The starting design was a 92-residue minibinder that laid its second and third helices against a helical stretch of a methyl-accepting chemotaxis protein from Enterobacteriaceae. All structures and changes in binding described here were predicted, not measured.

Target: RIAQGMGAVSTDISRLNNQSESIDDMVETIRKFAMQTRLIALNAAIEAARAGASGRSLAVVAAEVLNLAASVSSATEEIEQVVASNSQ

Starting binder: PLISPKLRELKAKVKAIDAADVDSMTEDELQDLVDELEQLVEDLEEEILEAVAEDGEASEAARDEIKKTIKVANKAVDKLFKAIKKARKANQ

A model of the two together, with the target as the first chain:
């Protein structure tokens, strides 16, 4: 039982390391998308400003998307910190 | 000046990333470039949102210059993250 339990613990540690690396890759992908979403929303804000009063709805939406992308970036930083503390 | 100093900084950073041999860089160096690029984008974003909120007017040429810079910045983002993914695979 003890010898089998030690083998199960070693296997679980290996699975956790693999999941941590997979999470890091997913977080990097999300960070990339957040930065690119930010750039797209910034273009939308510029187009809204060009349209003047006609673009006020678009300007509001663009600002909300910029805020959302910033929140996503913050969340990925928090995830990276959690993963790093678990992996040392 | 007619063009923001932050736009000038972003243009210079994007040009440097485009010219860089990213395949020779470590993951830490690439992450530093991503952090720098992200900060420059955030700084420019704040200036644009403030100008829009104050009904500020930018010339058509300034708006076109910003849009061109954002397009090339998007390519720089792609380049850096591809290099990071490649560097992580090499470290396995």
């Amino acid at each position: 039982r003890i010898a089998q339990g030690m083998g199960a613990v070693s296997t679980d540690i290996s699975r956790l390391n693999n999941q941590s690396e997979s999470i890091d890759d997913m977080v990097e992908t999300i960070r990339k998308f957040a930065m690119q979403t930010r750039l797209i929303a910034l273009n939308a804000a510029i187009e809204a400003a060009r349209a003047g009063a006609s673009g006020r709805s678009l300007a509001v939406v663009a600002a909300e998307v910029l805020n959302l992308a910033a929140s996503v970036s913050s969340a990925t930083e928090e995830i990276e910190q959690v993963v790093a503390s678990n992996s040392q | 000046p007619l063009i923001s100093p932050k736009l000038r900084e972003l243009k210079a950073k994007v040009k440097a990333i485009d010219a860089a041999d990213v395949d020779s860089m470590t993951e830490d160096e690439l992450q530093d470039l991503v952090d720098e690029l992200e900060q420059l984008v955030e700084d420019l974003e704040e200036e644009i949102l403030e100008a829009v909120a104050e009904d500020g007017e930018a010339s058509e040429a300034a708006r076109d210059e910003i849009k061109k810079t954002i397009k090339v910045a998007n390519k720089a983002v792609d380049k850096l993250f591809k290099a990071i993914k490649k560097a992580r695979k090499a470290n396995q």

The binder covered a hydrophobic strip formed by the target's M35, L39, L42 and I46, with salt bridges around it to the target's R31, K32, R38 and R50. At one end, binder F81 and R88 met target E28; at the other, binder R63 and K67 lay over target I46.

Carrying V34→I/E45→D/D55→E/F81→L, the first variant was predicted to bind far worse than the starting design, which remained the current lead. It had no reliable docked position, so the cause is uncertain. Binder F81 had lain against target E28, R31, K32 and M35, and E45 had paired with target R38; smaller side chains may have reached neither site as well.

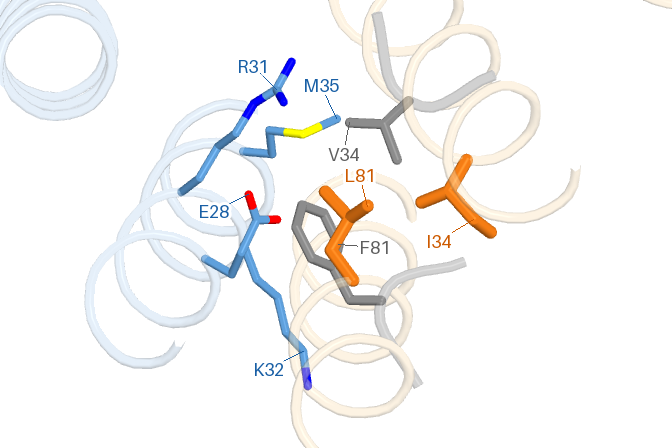
F81→L and V34→I on the earlier pose near target E28, R31, K32 and M35, with old side chains gray, new ones orange and target residues blue. Each close-up shows one of several predicted models, with close polar atoms joined by dashes; the description keeps to bonds found in a majority of the models.

In round two, modeling suggested that E45→R/R63→K greatly loosened binding, again without a dependable pose. Arginine at binder position 45 would face its former salt-bridge partner, target R38, making repulsion a plausible contributor.

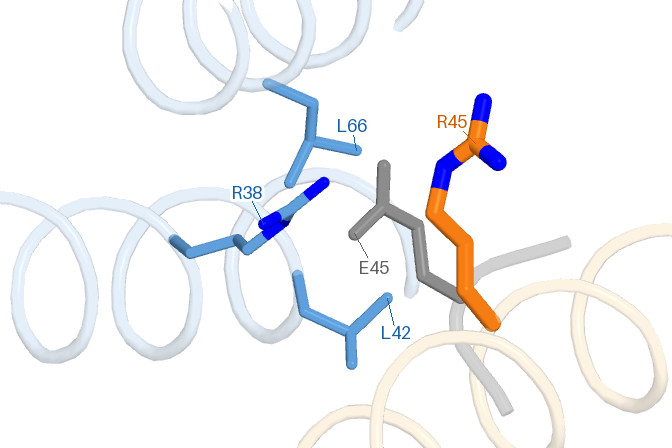
E45→R on the earlier pose, beside target R38, L42 and L66.

The D35→T/R63→K variant was a far worse predicted binder than the current lead and found no convincing placement. Threonine lacks the charge with which binder D35 had held target R31. Since R63→K, over target I46 and R50, also figured in the previous round, it could equally have been responsible.

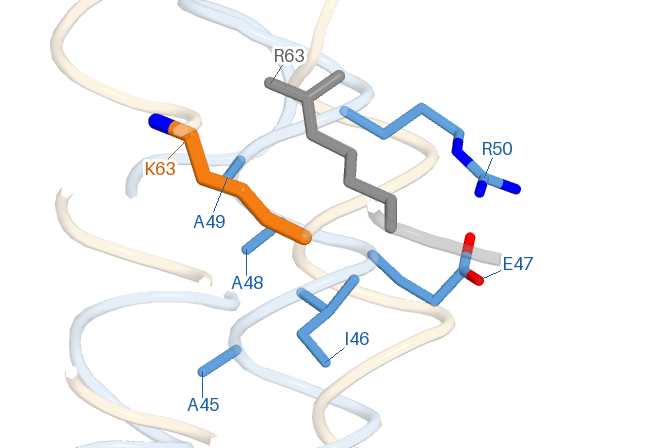
R63→K on the earlier pose, near target I46, E47 and R50.

E38→L/N74→Q/D78→S/I84→L produced looser computed binding. Binder L38 touched target M35 and R38 but gave up the salt bridge to R31, while binder S78 kept a hydrogen bond to target Q36 and lost the bridge to K32. Binder Q31 also lost its bond to target E28. The added packing, including binder L84 against E28, apparently did not repay these polar losses.

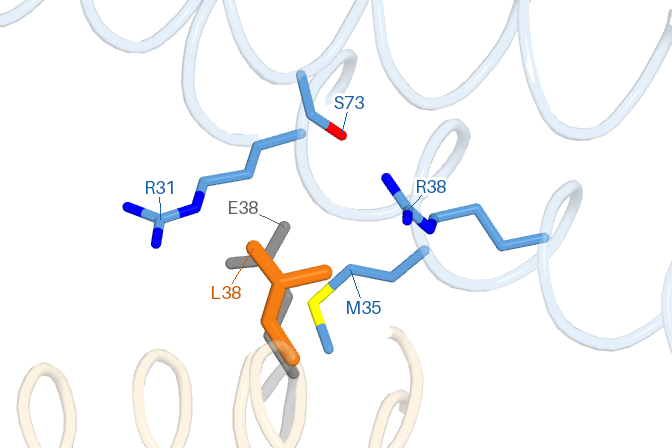
E38→L among target R31, M35, R38 and S73.

Following E42→L/V52→D/A73→P/R88→H, the binder was expected to hold the target far less tightly, and it docked differently. Binder position 88 left target D24, D25 and E28 for distant A48, A49 and G52, and position 42 lost its salt bridge to target R38. Proline may also have distorted the third helix.

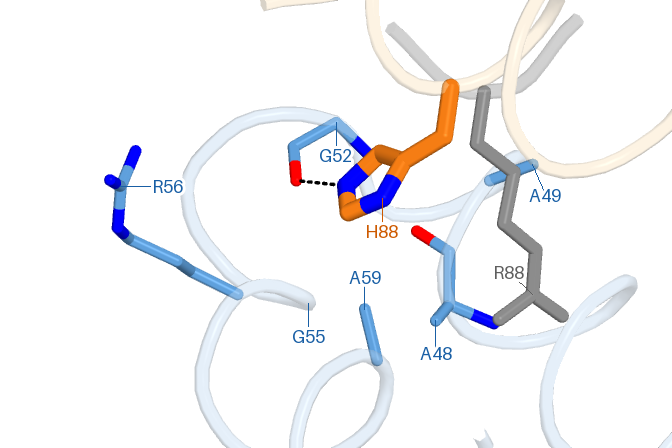
R88→H near target A48, A49 and G52, with the old binder laid onto the new pose.

With E45→S/D55→N/K67→V/R88→L, predicted binding was much less avid than the current lead's, and no trustworthy complex emerged. The changes removed the charges that had paired binder E45 with target R38, binder K67 with target E47, and binder R88 with target D25 and E28, though their separate costs are unknown.

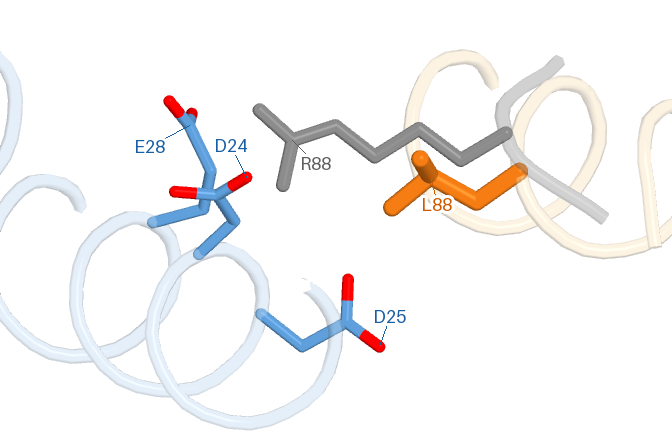
R88→L on the earlier pose, facing target D24, D25 and E28.

Carrying E38→V/E42→N/V52→S/R88→F, the binder fared far worse in prediction and had no settled position. Neutral side chains replaced the glutamates serving target R31 and R38, and phenylalanine offered no charge to the target's acidic patch, so lost electrostatic pairing seemed a likely cause.

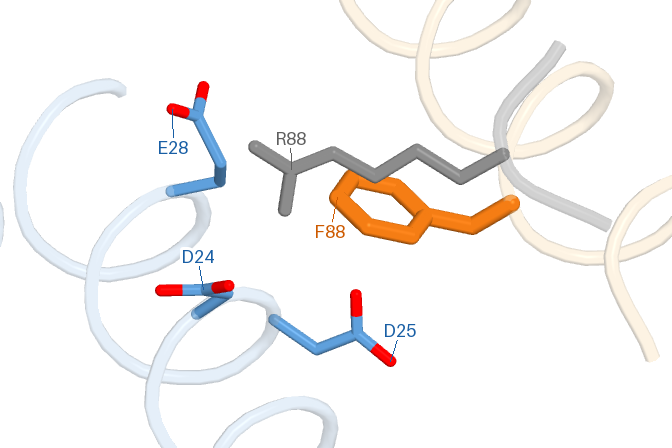
R88→F on the earlier pose, facing target D24, D25 and E28.

The modeling for round eight indicated that E45→K/F81→V sharply weakened binding, leaving the pose undetermined. Lysine would bring positive charge toward target R38, and valine would cover much less of the surface around target M35 than phenylalanine had. Either could have mattered.

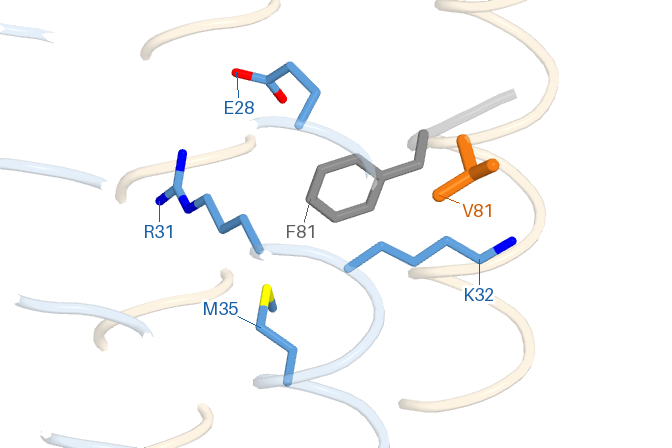
F81→V on the earlier pose, against target E28, R31, K32 and M35.

The V41→E/I66→L variant was likewise a far poorer predicted binder, with no credible docking. Binder V41 had rested on target L39, and binder I66 on target I46. One change added charge beside the hydrophobic strip and the other reshaped a packing side chain, but the contacts could not assign the loss to either.

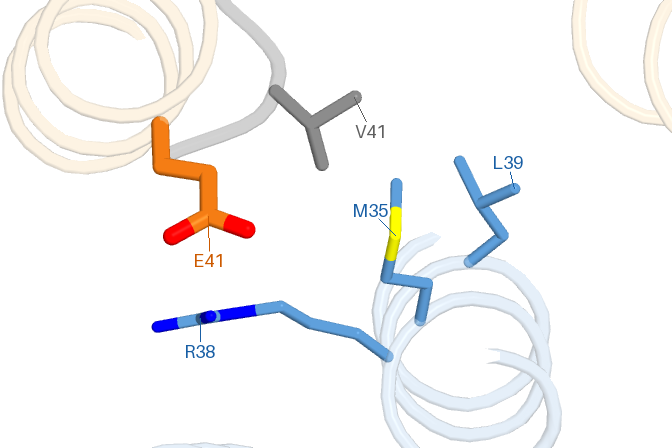
V41→E on the earlier pose, near target M35, R38 and L39.

V52→F/D78→Q gave weaker modeled binding than the current lead. Binder F52 made firmer contact with target A49, but Q78 only grazed target K32 and Q36, where aspartate had formed a salt bridge and a hydrogen bond. Binder I48 also lost target I46, and binder E60 lost target R50, so the local gain seemed to cost contacts elsewhere.

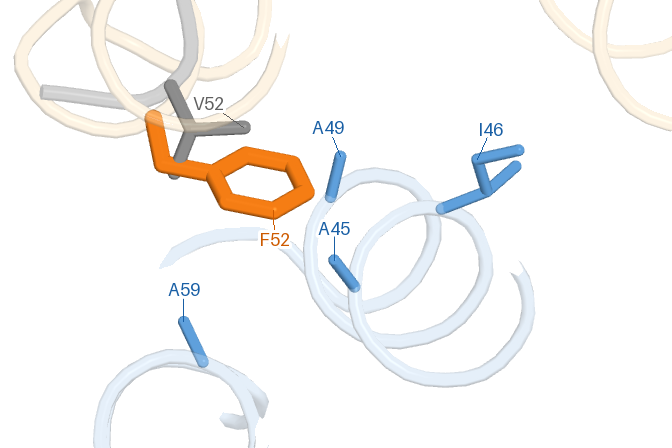
V52→F near target A45, I46, A49 and A59.

After R63→L/K67→E, the binder was predicted to bind more tightly, and this variant became the current lead. Both original side chains had put positive charge near target R50. Binder L63 kept the packing against target I46 and R50 without that charge, and E67 formed a salt bridge to R50. Relieving the repulsion probably outweighed both the new proximity of binder E67 to target E47 and a few contacts lost elsewhere.

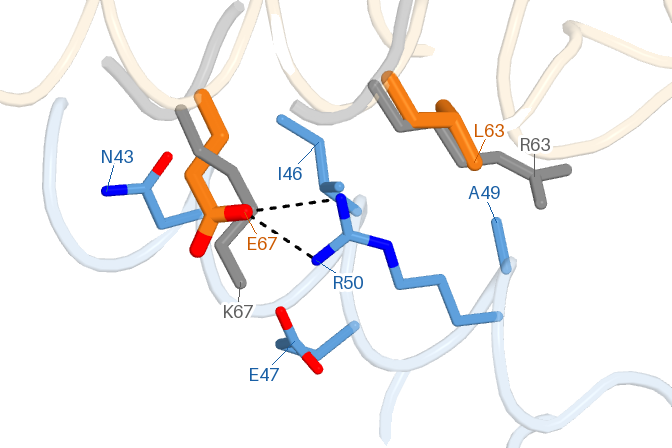
K67→E and R63→L around target I46, E47 and R50.

With E67→Q/N74→S, the binder was expected to bind about as avidly as the current lead, which was kept. Binder Q67 hydrogen-bonded to both target E47 and R50 and touched I46, while binder S74 still bonded to target Q36 but no longer rested on L39. A neutral polar side chain thus seemed workable at position 67.

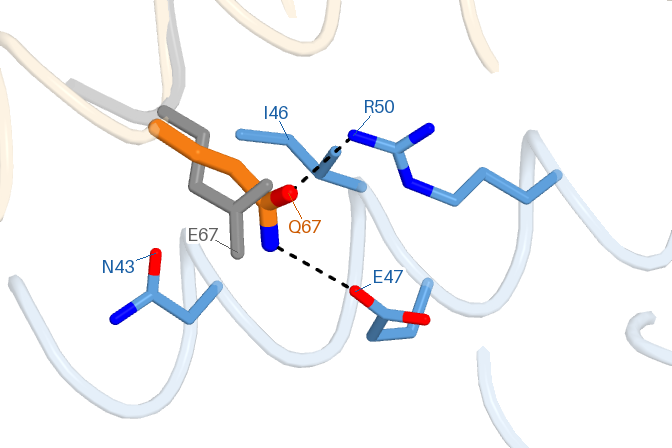
E67→Q among target N43, I46, E47 and R50.

Carrying D18→E/V41→E/I48→F/D78→N, the binder had better predicted binding and took over as the current lead. Binder F48 spread across target L42, A45, I46 and A49, where isoleucine had reached only L42. Binder E41 added target M35 to its contacts with R38 and L39, N78 traded the salt bridge to target K32 for a hydrogen bond to Q36, and E18 made no lasting contact. Broader packing plausibly explained the gain, though no change was isolated. V41→E, part of the round-nine loss, was evidently acceptable in this setting.

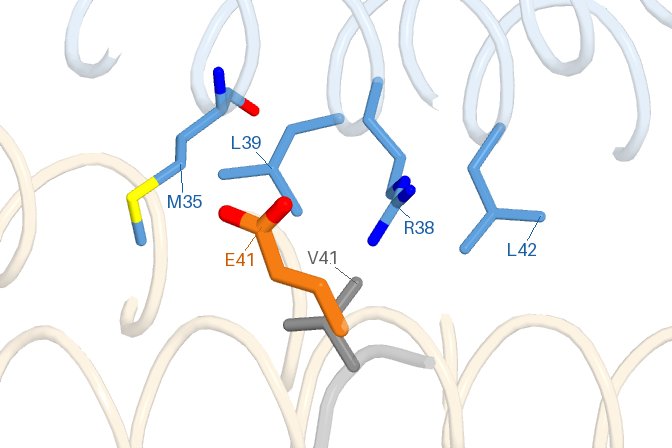
V41→E beside target M35, R38, L39 and L42.

The modeled complex suggested that E42→Y/L63→H/E67→R/F81→L loosened binding greatly relative to this new lead. The salt bridges from binder positions 42 and 67 to target R38 and R50 disappeared, and binder L81 retained only target R31. The pose shifted, also breaking binder D35's bridge to R31.

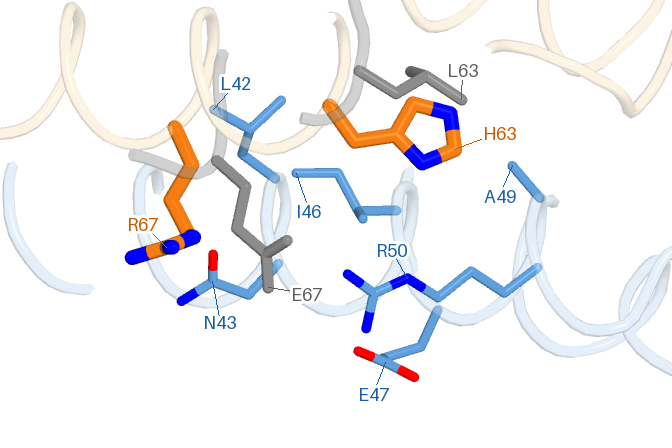
E67→R and L63→H near target I46, E47 and R50.

The L44→M/E45→M/F48→R/D64→L variant was computed to be about as good a binder as the current lead, and was not adopted. Both methionines reached target L42, and binder R48 kept most of the ring's packing while hydrogen-bonding to the backbone of target A45. These gains may have offset the loss of binder D64's bridge to target R50. In this lead, binder E45 had only touched target L66, no longer pairing with R38, which may explain why methionine was tolerated.

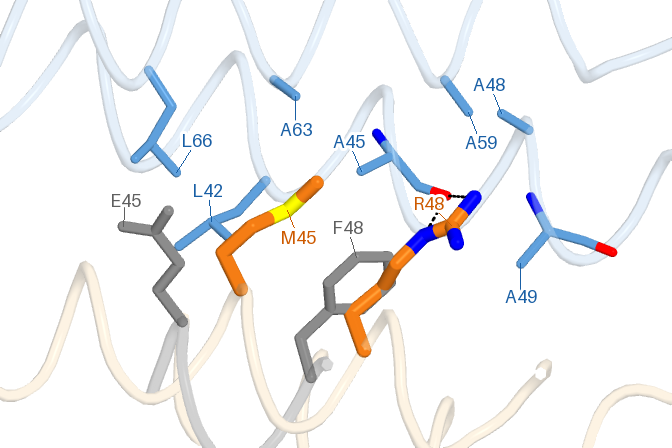
F48→R and E45→M near target L42, A45, A49 and L66.

E41→D/E67→K/V77→E/R88→K produced far looser predicted binding and a shifted pose. The shorter binder D41 scarcely reached target R38, K67 lost the bridge to target R50, and E77 placed a charge against target M35. Binder K88, though still positive, kept none of arginine's contacts with the acidic patch.

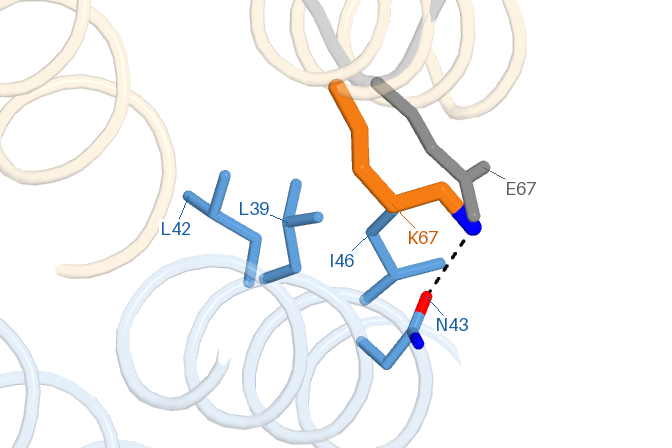
E67→K near target L39, L42, N43 and I46, with the old binder laid onto the new pose.

Following L63→Q/E67→D, the binder was expected to bind less tightly than the current lead. Both new side chains hydrogen-bonded to target N43, but binder position 63 left target I46, and neither position 67 nor D64 bridged to target R50 any longer. Aspartate was perhaps too short to stand in for glutamate.

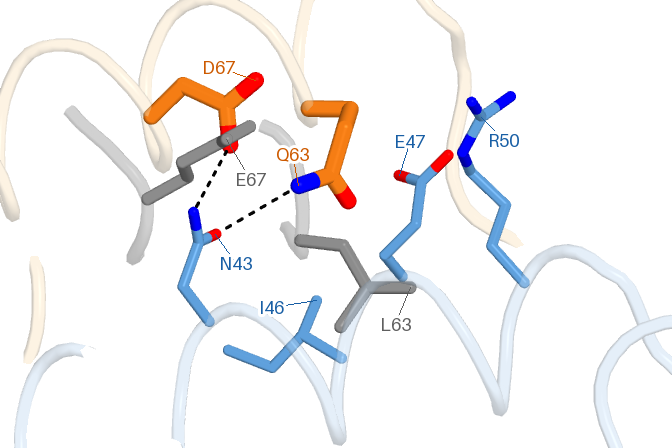
L63→Q and E67→D near target N43, I46, E47 and R50, with the old binder laid onto the new pose.

The best design was therefore the round-thirteen lead, carrying D18→E/V41→E/I48→F/R63→L/K67→E/D78→N. It was predicted to bind far better than the start, with a confidently modeled interface.

Final binder: PLISPKLRELKAKVKAIEAADVDSMTEDELQDLVDELEQLEEDLEEEFLEAVAEDGEASEAALDEIEKTIKVANKAVNKLFKAIKKARKANQ

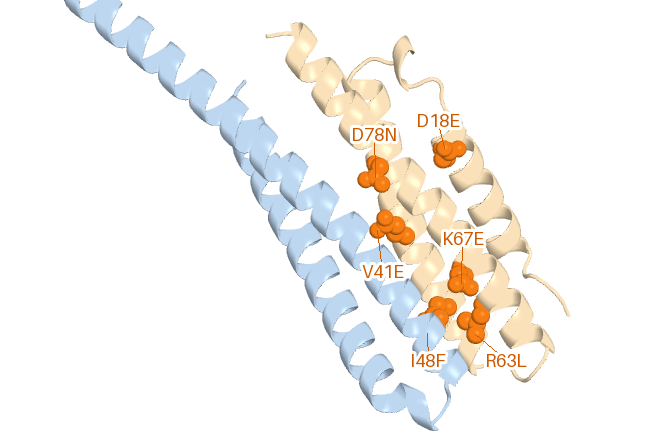
The final complex, with the target pale blue, the binder pale orange and side chains that differ from the start as orange spheres.

For this target, the predictions favor broad coverage of the strip from M35 to A49. Binder V34, L37, L63, I66, I70, A73 and V77 supplied hydrophobic contact, along with the aromatic F81. Long or bulky side chains suited binder positions 41 and 48, and position 45 took glutamate or methionine, whereas variants with short or basic residues there did poorly.

Around the strip, the predictions favor acidic binder residues facing the target's arginines: D35 and E38 for R31, E42 for R38, and D64 and E67 for R50, with glutamine a possible alternative at 67. Binder Q31 and N78 provided hydrogen bonds to target E28 and Q36, and the target's acidic D24, D25 and E28 appeared to want arginine at binder position 88. Because changes always came in groups, these preferences are inferences, but they argue against placing positive charge near target R38 or R50, shrinking binder F81, or replacing binder E42 or R88.